The target is cysteine-rich DPF motif domain-containing protein 1 from Apocrita, possibly a single domain of it: MENNKDDKRDVGGNFECSSCKLYEKFDYKGTKPPFARNILFLEDCYVMKDPFSLPNRGEVLVIGGDCSICNKQICSNCSIFYAKRFCNECLTNNVDKFPVQLITKIINTN

The starting binder is a nanobody, numbered sequentially along its chain: QVQLQESGGGLVQAGGSLRLTCALSERPNSRYEVGWFRQPPGKEREFVASLNWVSLDTHYTDSVKGRFTISRDNAENTLYLQMNSLKTEDTAVYYCAAKKIVTDDPNYAKVYWGQGTQVTVSS

Predicted structure:
Amino acid sequence: MENNKDDKRDVGGNFECSSCKLYEKFDYKGTKPPFARNILFLEDCYVMKDPFSLPNRGEVLVIGGDCSICNKQICSNCSIFYAKRFCNECLTNNVDKFPVQLITKIINTN
Amino acid sequence: QVQLQESGGGLVQAGGSLRLTCALSERPNSRYEVGWFRQPPGKEREFVASLNWVSLDTHYTDSVKGRFTISRDNAENTLYLQMNSLKTEDTAVYYCAAKKIVTDDPNYAKVYWGQGTQVTVSS
């Protein structure tokens, strides 16, 4: 029996990227969206149904996640997944903990 | 960030034709699926047609098959929707959209939307 403590992960909402201000409605936040075929994410993701998905295919899009350090919402384009998700600010504040190629990539894409 | 600009909407009699145009602000590649959606009055936005930019694989919603044709001009970064045999039920705001895969995982993509262009089909 599901109780009322799980409603955050099962309900949609509004996503806003803290960096680029990308605004999207998401359909689910969590690791296993109920409307998707056998997907299990490595982290909680903000997920929307793929508007390009053909009928009955149940495809999804990952909009982004939360930064593992500052916990701000950050879209996939404004973050890097390196075992966990990190925003650009937290990466640059912790450069010694990441490969130089990742730090350079963030600088060049911004 | 991809910007999309629609044009070509307007008022047309049933049975007529319109060609919608969507200009994309960057050159698409194999990571792009592009398409047209529409929002009829008082209804949710619905899928109309899509095109993979490189493979040219296309898909259409059943209600437009045989009447609408999606195509693109790679040199002009432009997507088209040719709408023939228009019906009053085709009245809607039409949106161009691009799904850009931003990582190597196809589930990690962004969808960019245009502002929409009104199509009104009168009887």
């Amino acid at each position: 029996m599901e109780n009322n403590k799980d409603d955050k992960r099962d309900v949609g909402g509004n996503f806003e990227c803290s960096s680029c201000k990308l605004y999207e409605k998401f359909d689910y936040k969590g690791t296993k969206p109920p409307f998707a075929r056998n997907i299990l994410f490595l982290e909680d993701c903000y997920v929307m149904k793929d508007p390009f998905s053909l009928p009955n295919r149940g495809e999804v899009l990952v909009i982004g996640g939360d930064c593992s350090i500052c916990n701000k919402q950050i879209c996939s384009n404004c973050s890097i997944f390196y075992a966990k998700r990190f925003c650009n600010e937290c990466l640059t504040n912790n450069v010694d903990k990441f490969p130089v190629q990742l730090i350079t990539k963030i600088i060049n894409t911004n | 960030q991809v910007q999309l600009q629609e044009s070509g909407g307007g008022l047309v009699q049933a049975g007529g034709s319109l060609r919608l145009t969507c200009a994309l602000s960057e050159r698409p590649n194999s990571r792009y699926e592009v398409g047209w959606f529409r929002q009829p009055p008082g209804k949710e936005r619905e899928f109309v047609a899509s095109l993979n930019w490189v493979s040219l694989d296309t898909h259409y919603t059943d209600s437009v098959k045989g009447r609408f044709t999606i195509s693109r001009d790679n040199a002009e970064n432009t997507l088209y929707l040719q709408m023939n045999s228009l019906k009053t039920e085709d009245t809607a705001v039409y949106y161009c959209a691009a799904k850009k895969i931003v990582t190597d995982d196809p589930n990690y993509a962004k969808v960019y939307w245009g502002q929409g262009t009104q199509v009104t089909v009168s009887s």

The site combines a target loop, carrying Asp50, Pro51, Phe52 and Leu54, with nearby strand residues Leu22, Leu61 and Val62. The nanobody meets it with its three binding loops, CDR1 to CDR3, and some framework. Every structure and change in binding we discuss is computed, not measured. Each design alters the best one so far, which we call the template.

We begin with the binder's glycine 35 to isoleucine and tyrosine 108 to phenylalanine. Gly35, in CDR1, grazes the target's Phe52, while Tyr108, in CDR3, rests on Val62 and Ser76. The pair is expected to reduce affinity. No reliable pose emerges; isoleucine may crowd Phe52, though the missing hydroxyl could also matter.

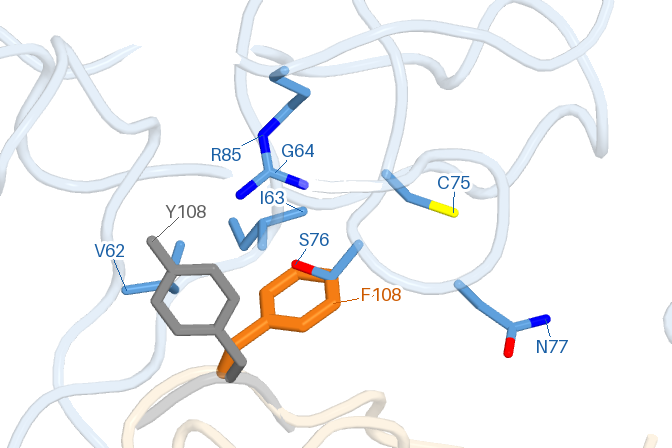
Tyrosine 108 to phenylalanine near the target's Val62 and Ser76, with the old side chain gray, the new orange and target residues blue. Dashes in these pictures mark polar contacts in a single prediction; the description keeps to bonds found in a majority of the models.

Next come lysine 99 to glutamine and tyrosine 108 to leucine. Lys99, in CDR3, forms a salt bridge with the target's Asp50 and lies against Phe52 and Leu61. Predicted affinity falls, and the binder cannot be placed with confidence. Losing the charge pair is a plausible cause, but Tyr108 loses its ring too.

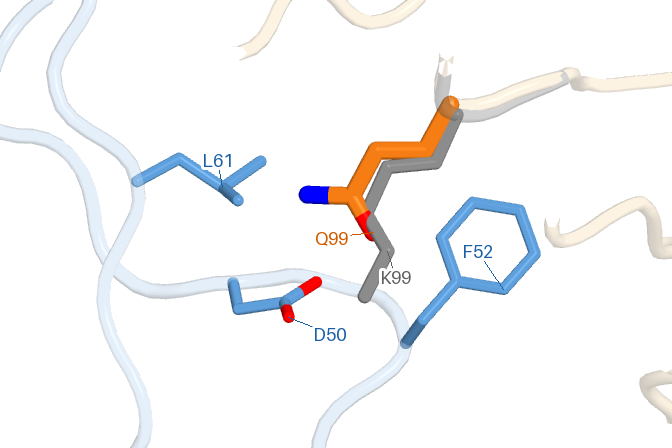
Lysine 99 to glutamine beside the target's Asp50, Phe52 and Leu61.

In CDR2, we take leucine 56 to glycine, removing a side chain with no lasting hold on the target. Affinity is expected to stay about the same. Glycine makes no steady contact either, so we keep the template.

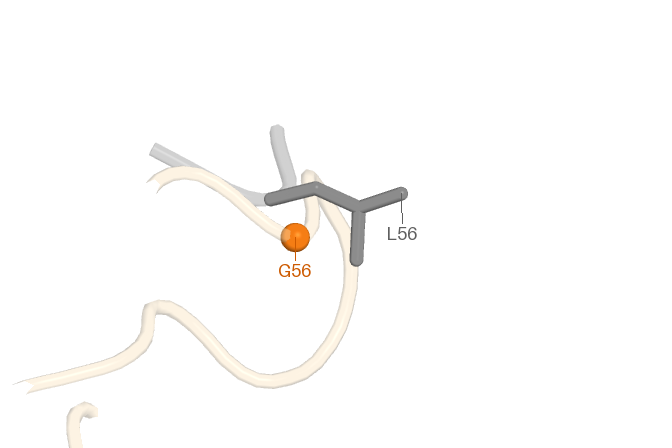
Leucine 56 to glycine, with no target residue close enough to draw.

Now consider proline 106 to methionine with tyrosine 108 to lysine. Pro106, in CDR3, only brushes the target's Leu61, and Tyr108 covers Val62 and Ser76. Predicted affinity hardly moves. Met106 finds no stable partner, while Lys108 keeps Ser76 but brings its positive charge near the target's Arg85. The tyrosine ring seems dispensable in this combination, though the template stays.

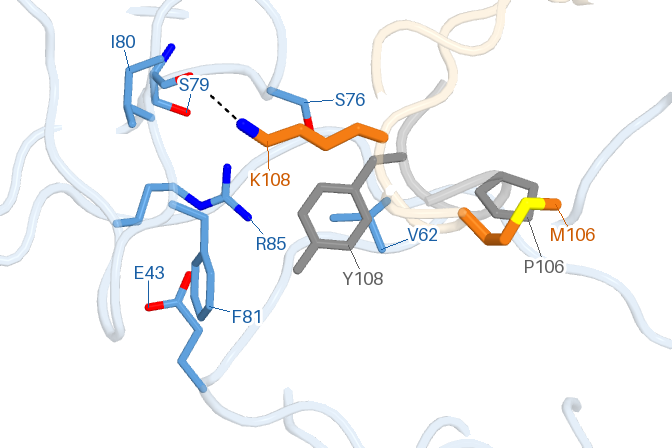
Tyrosine 108 to lysine and proline 106 to methionine near the target's Val62, Ser76 and Arg85.

The following design pairs glycine 35 to alanine with alanine 109 to phenylalanine. Gly35 skims the target's Phe52, and Ala109, in CDR3, skims Leu61 and Val62. Together they are expected to reduce affinity. The pose becomes uncertain, perhaps because one or both positions lack room for extra atoms.

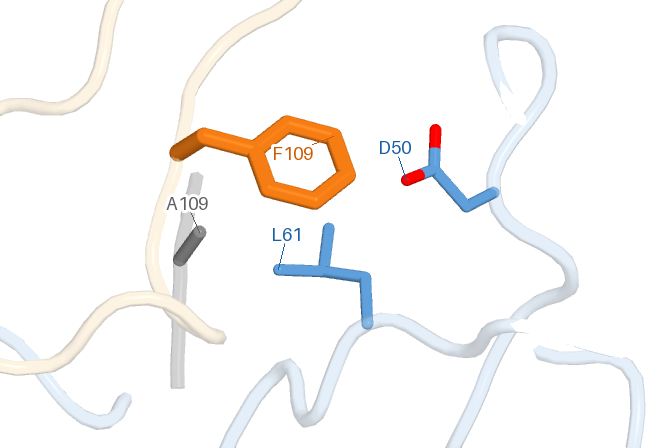
Alanine 109 to phenylalanine near the target's Asp50 and Leu61.

What about alanine 97 to leucine alone? This methyl group at the base of CDR3 sits against the target's Phe52. A loss of affinity is predicted, with no dependable pose. Leucine normally suits an aromatic neighbor, but here it probably takes up space that the ring needs.

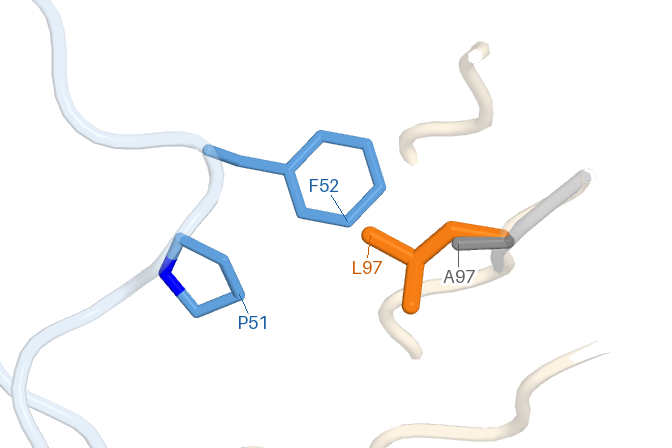
Alanine 97 to leucine beside the target's Pro51 and Phe52.

We turn to glutamate 33 to valine and valine 111 to serine. Glu33, in CDR1, leans on the target's Phe52, and Val111, in CDR3, on Pro51. This design is expected to reduce affinity and has no settled binding arrangement. Either substitution could strip cover from the loop, since valine is shorter than glutamate and serine is small and polar.

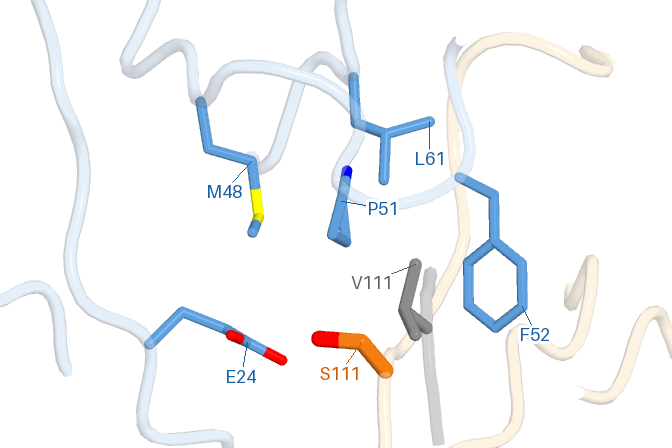
Valine 111 to serine near the target's Pro51, Phe52 and Leu61.

Another single substitution is lysine 99 to tyrosine, at the residue bridging to the target's Asp50 and touching Phe52 and Leu61. Modelled affinity drops, leaving no trustworthy pose. Tyrosine, like glutamine earlier, is uncharged, which suggests that this spot favors a positive tip on a slender chain.

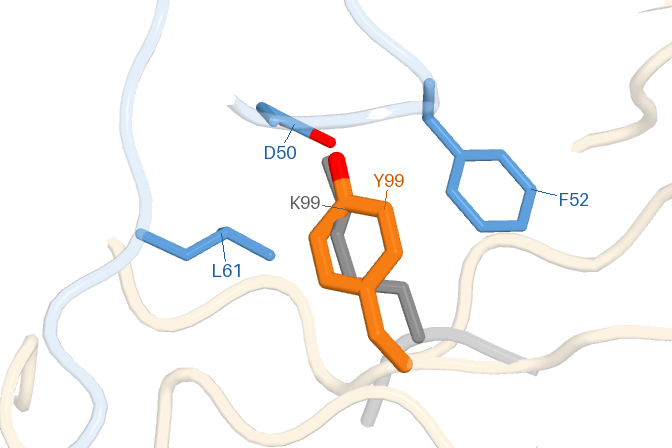
Lysine 99 to tyrosine beside the target's Asp50, Phe52 and Leu61.

Then we combine glycine 35 to serine with proline 106 to valine. The original residues lightly touch the target's Phe52 and Leu61, respectively. We can expect reduced affinity, and the placement is again unresolved. Every side chain tried at position 35 has accompanied a loss, consistent with crowding, but always alongside another substitution.

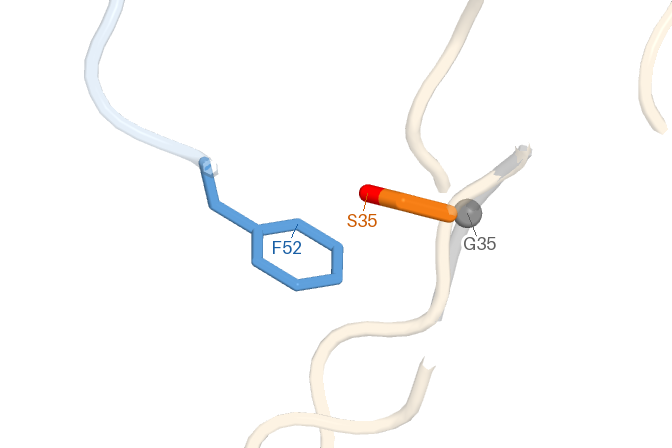
Glycine 35 to serine next to the target's Phe52.

Take alanine 97 to valine together with valine 111 to isoleucine, enlarging the residues that meet the target's Phe52 and Pro51. The prediction is weaker binding, without a convincing pose. Given the leucine result, bulk at position 97 is the likelier cause, and we cannot judge Ile111 separately.

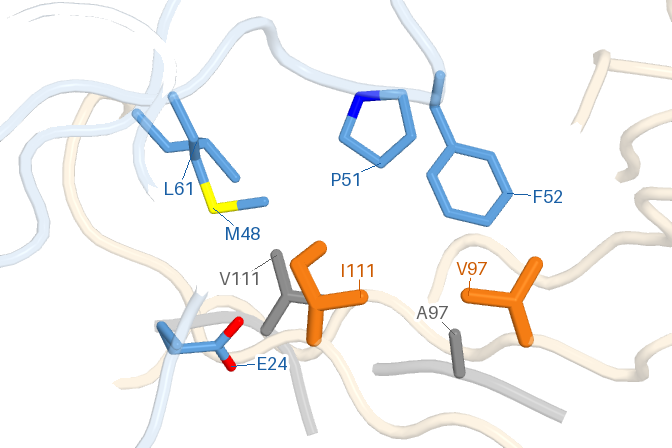
Valine 111 to isoleucine and alanine 97 to valine around the target's Pro51, Phe52 and Leu61.

Staying in CDR3, we try lysine 110 to leucine and valine 111 to lysine. Lys110 lies along the target's Leu22, and Val111 against Pro51. These substitutions are expected to reduce affinity. No clear pose remains; putting a charge against the nonpolar Pro51 may be costly, although the two effects are entangled.

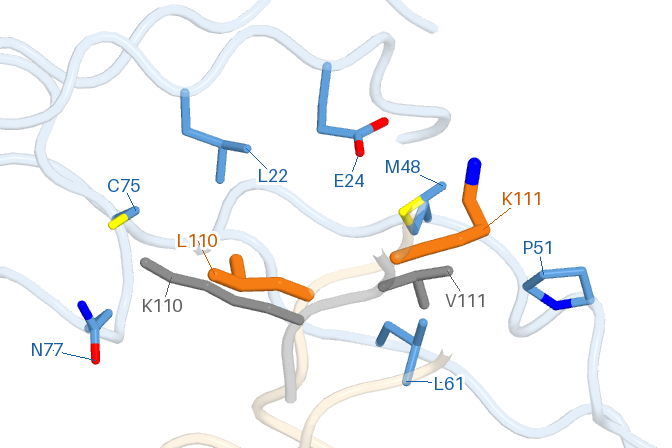
Valine 111 to lysine and lysine 110 to leucine near the target's Leu22, Met48 and Pro51.

Next are lysine 100 to leucine and aspartate 105 to asparagine, two CDR3 positions without steady target contacts. The pair is expected to enhance affinity and becomes the template. Neither new residue engages the target, yet the binder's Phe47 now reaches Leu54, Pro106 reaches Val62 and Tyr108 reaches Leu22, while Lys99 leaves Leu61. The loop may settle differently, but local contacts do not explain the gain.

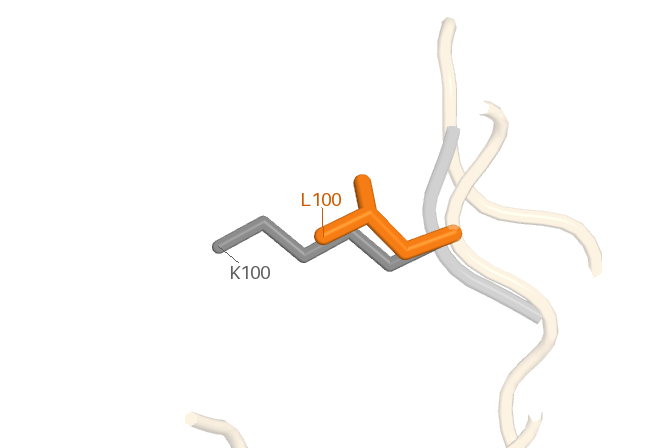
Lysine 100 to leucine, with no target residue within drawing range.

On this template we test proline 106 to valine alone, where proline now rests on the target's Val62 and Ser76. Predicted affinity declines. Valine holds neither contact, and Phe47 leaves Leu54. The binder's Tyr108 gains Ser76 but gives up Leu22 and a hydrogen bond to Glu24. Proline's rigid ring may help shape this version of the loop, although methionine was tolerated in an earlier combination.

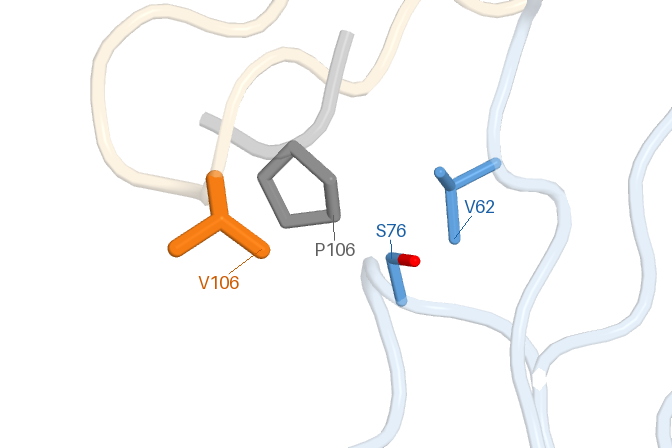
Proline 106 to valine near the target's Val62 and Ser76.

Now we make asparagine 107 to threonine and valine 111 to isoleucine. Asn107 forms a backbone-to-backbone hydrogen bond with the target's Val62, and Val111 touches Pro51. Enhanced affinity is expected, so both are carried forward. Thr107 preserves the hydrogen bond, while Ile111 spans Pro51, Phe52 and Leu61. Fuller coverage of this hydrophobic patch is a reasonable explanation, though threonine may contribute.

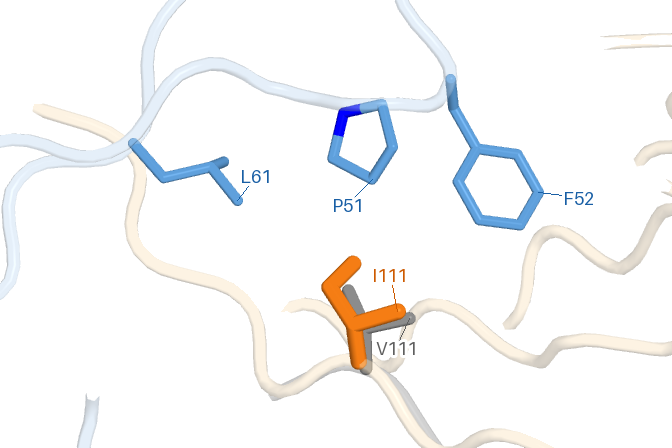
Valine 111 to isoleucine beside the target's Pro51, Phe52 and Leu61.

We follow with valine 102 to threonine and alanine 109 to phenylalanine. In the template, these CDR3 residues contact the target's Asn77 and Leu61, respectively. The design is expected to reduce affinity sharply. Phe109 still meets Leu61, but Thr102 loses its contact, Pro106 leaves Val62, Tyr108 leaves Leu22, and Thr107's backbone hydrogen bond disappears. The large ring may pry the loop from the strand, though it is never tested alone.

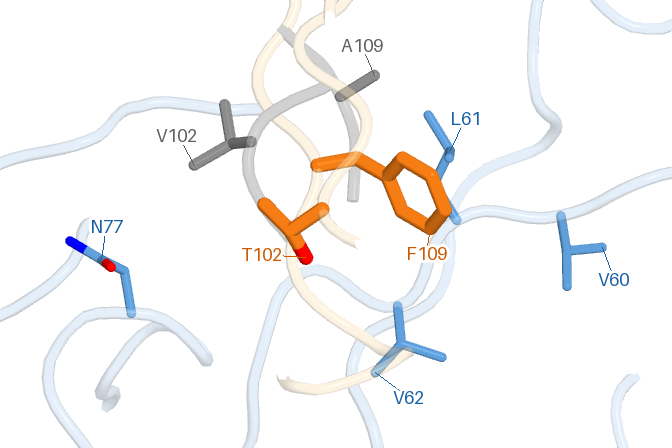
Alanine 109 to phenylalanine and valine 102 to threonine near the target's Leu61, Val62 and Asn77.

Consider lysine 110 to valine. Here the lysine lies against the target's Glu24, forms a salt bridge with it and hydrogen-bonds to the backbone of Tyr23. This substitution is expected to enhance affinity greatly, giving us a new template. The pose shifts, and Val110 nestles against Leu22, Cys75 and Asn77. The binder's Lys99 regains Leu61, Val102 adds Ser76 and Thr107 adds Val60, while the contacts gained by Phe47, Pro106 and Tyr108 are lost. Compact nonpolar packing apparently outweighs the polar bonds, so the earlier loss with Leu110 may reflect its partner, Lys111, or leucine's larger size.

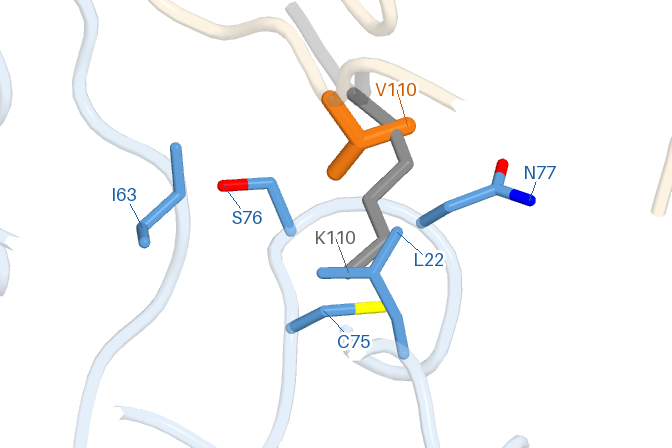
Lysine 110 to valine among the target's Leu22, Cys75 and Asn77.

We also try alanine 97 to arginine with tyrosine 108 to arginine, replacing contacts with the target's Phe52 and Val62. Predicted affinity falls steeply, and no credible pose is found. Arg97 probably overfills the space beside Phe52, and Arg108 might be repelled by the target's Arg85, although lysine there was tolerated.

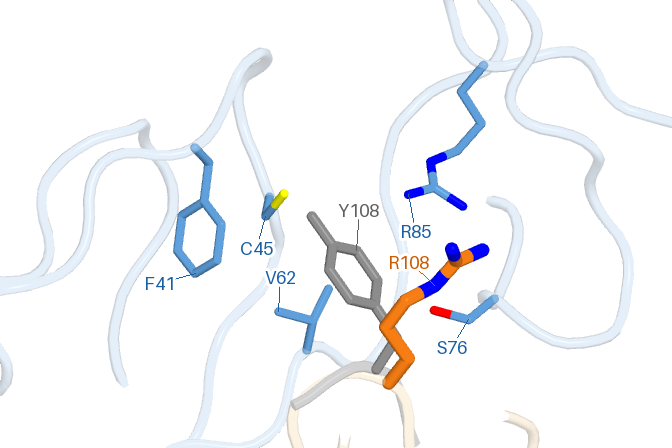
Tyrosine 108 to arginine near the target's Val62, Ser76 and Arg85.

The best design overall carries Leu100, Asn105, Thr107, Val110 and Ile111. It has a confidently modelled interface and is expected to bind far more tightly than the start: QVQLQESGGGLVQAGGSLRLTCALSERPNSRYEVGWFRQPPGKEREFVASLNWVSLDTHYTDSVKGRFTISRDNAENTLYLQMNSLKTEDTAVYYCAAKLIVTDNPTYAVIYWGQGTQVTVSS

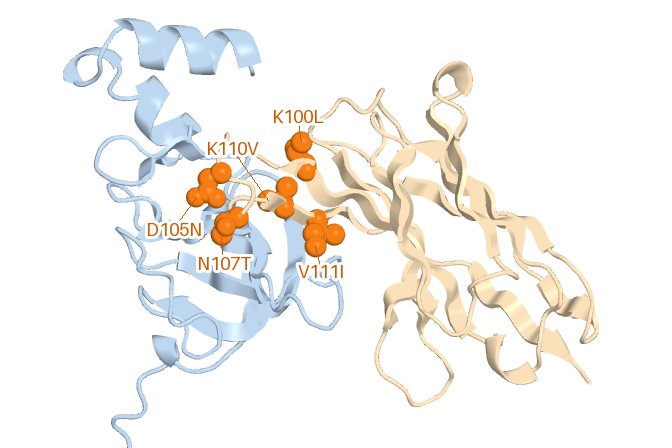
The final complex, with the target pale blue, the binder pale orange and the substituted side chains as orange spheres.

So what does this target want? The predictions favor a close fit around its Pro51 and Phe52, supplied by the binder's Glu33, Phe37, Ser50, Ala97 and Trp113, with His59 on Leu54. They favor a small side chain at 97, probably glycine at 35, and lysine at 99 to pair with Asp50.

Along CDR3, they favor branched hydrophobic residues: valine at 110 against the target's Leu22, Cys75 and Asn77, and isoleucine at 111 against Met48, Pro51, Phe52 and Leu61. The binder's Thr107 and Ala109 both hydrogen-bond to Val62 through the backbone, an arrangement that Pro106 and the indirect pair Leu100 and Asn105 may support. The predictions argue against bulk at 97, losing the charge at 99 and valine at 106. Less certainly, since these come only in pairs, they discourage a large ring at 109 and a polar or charged side chain at 111.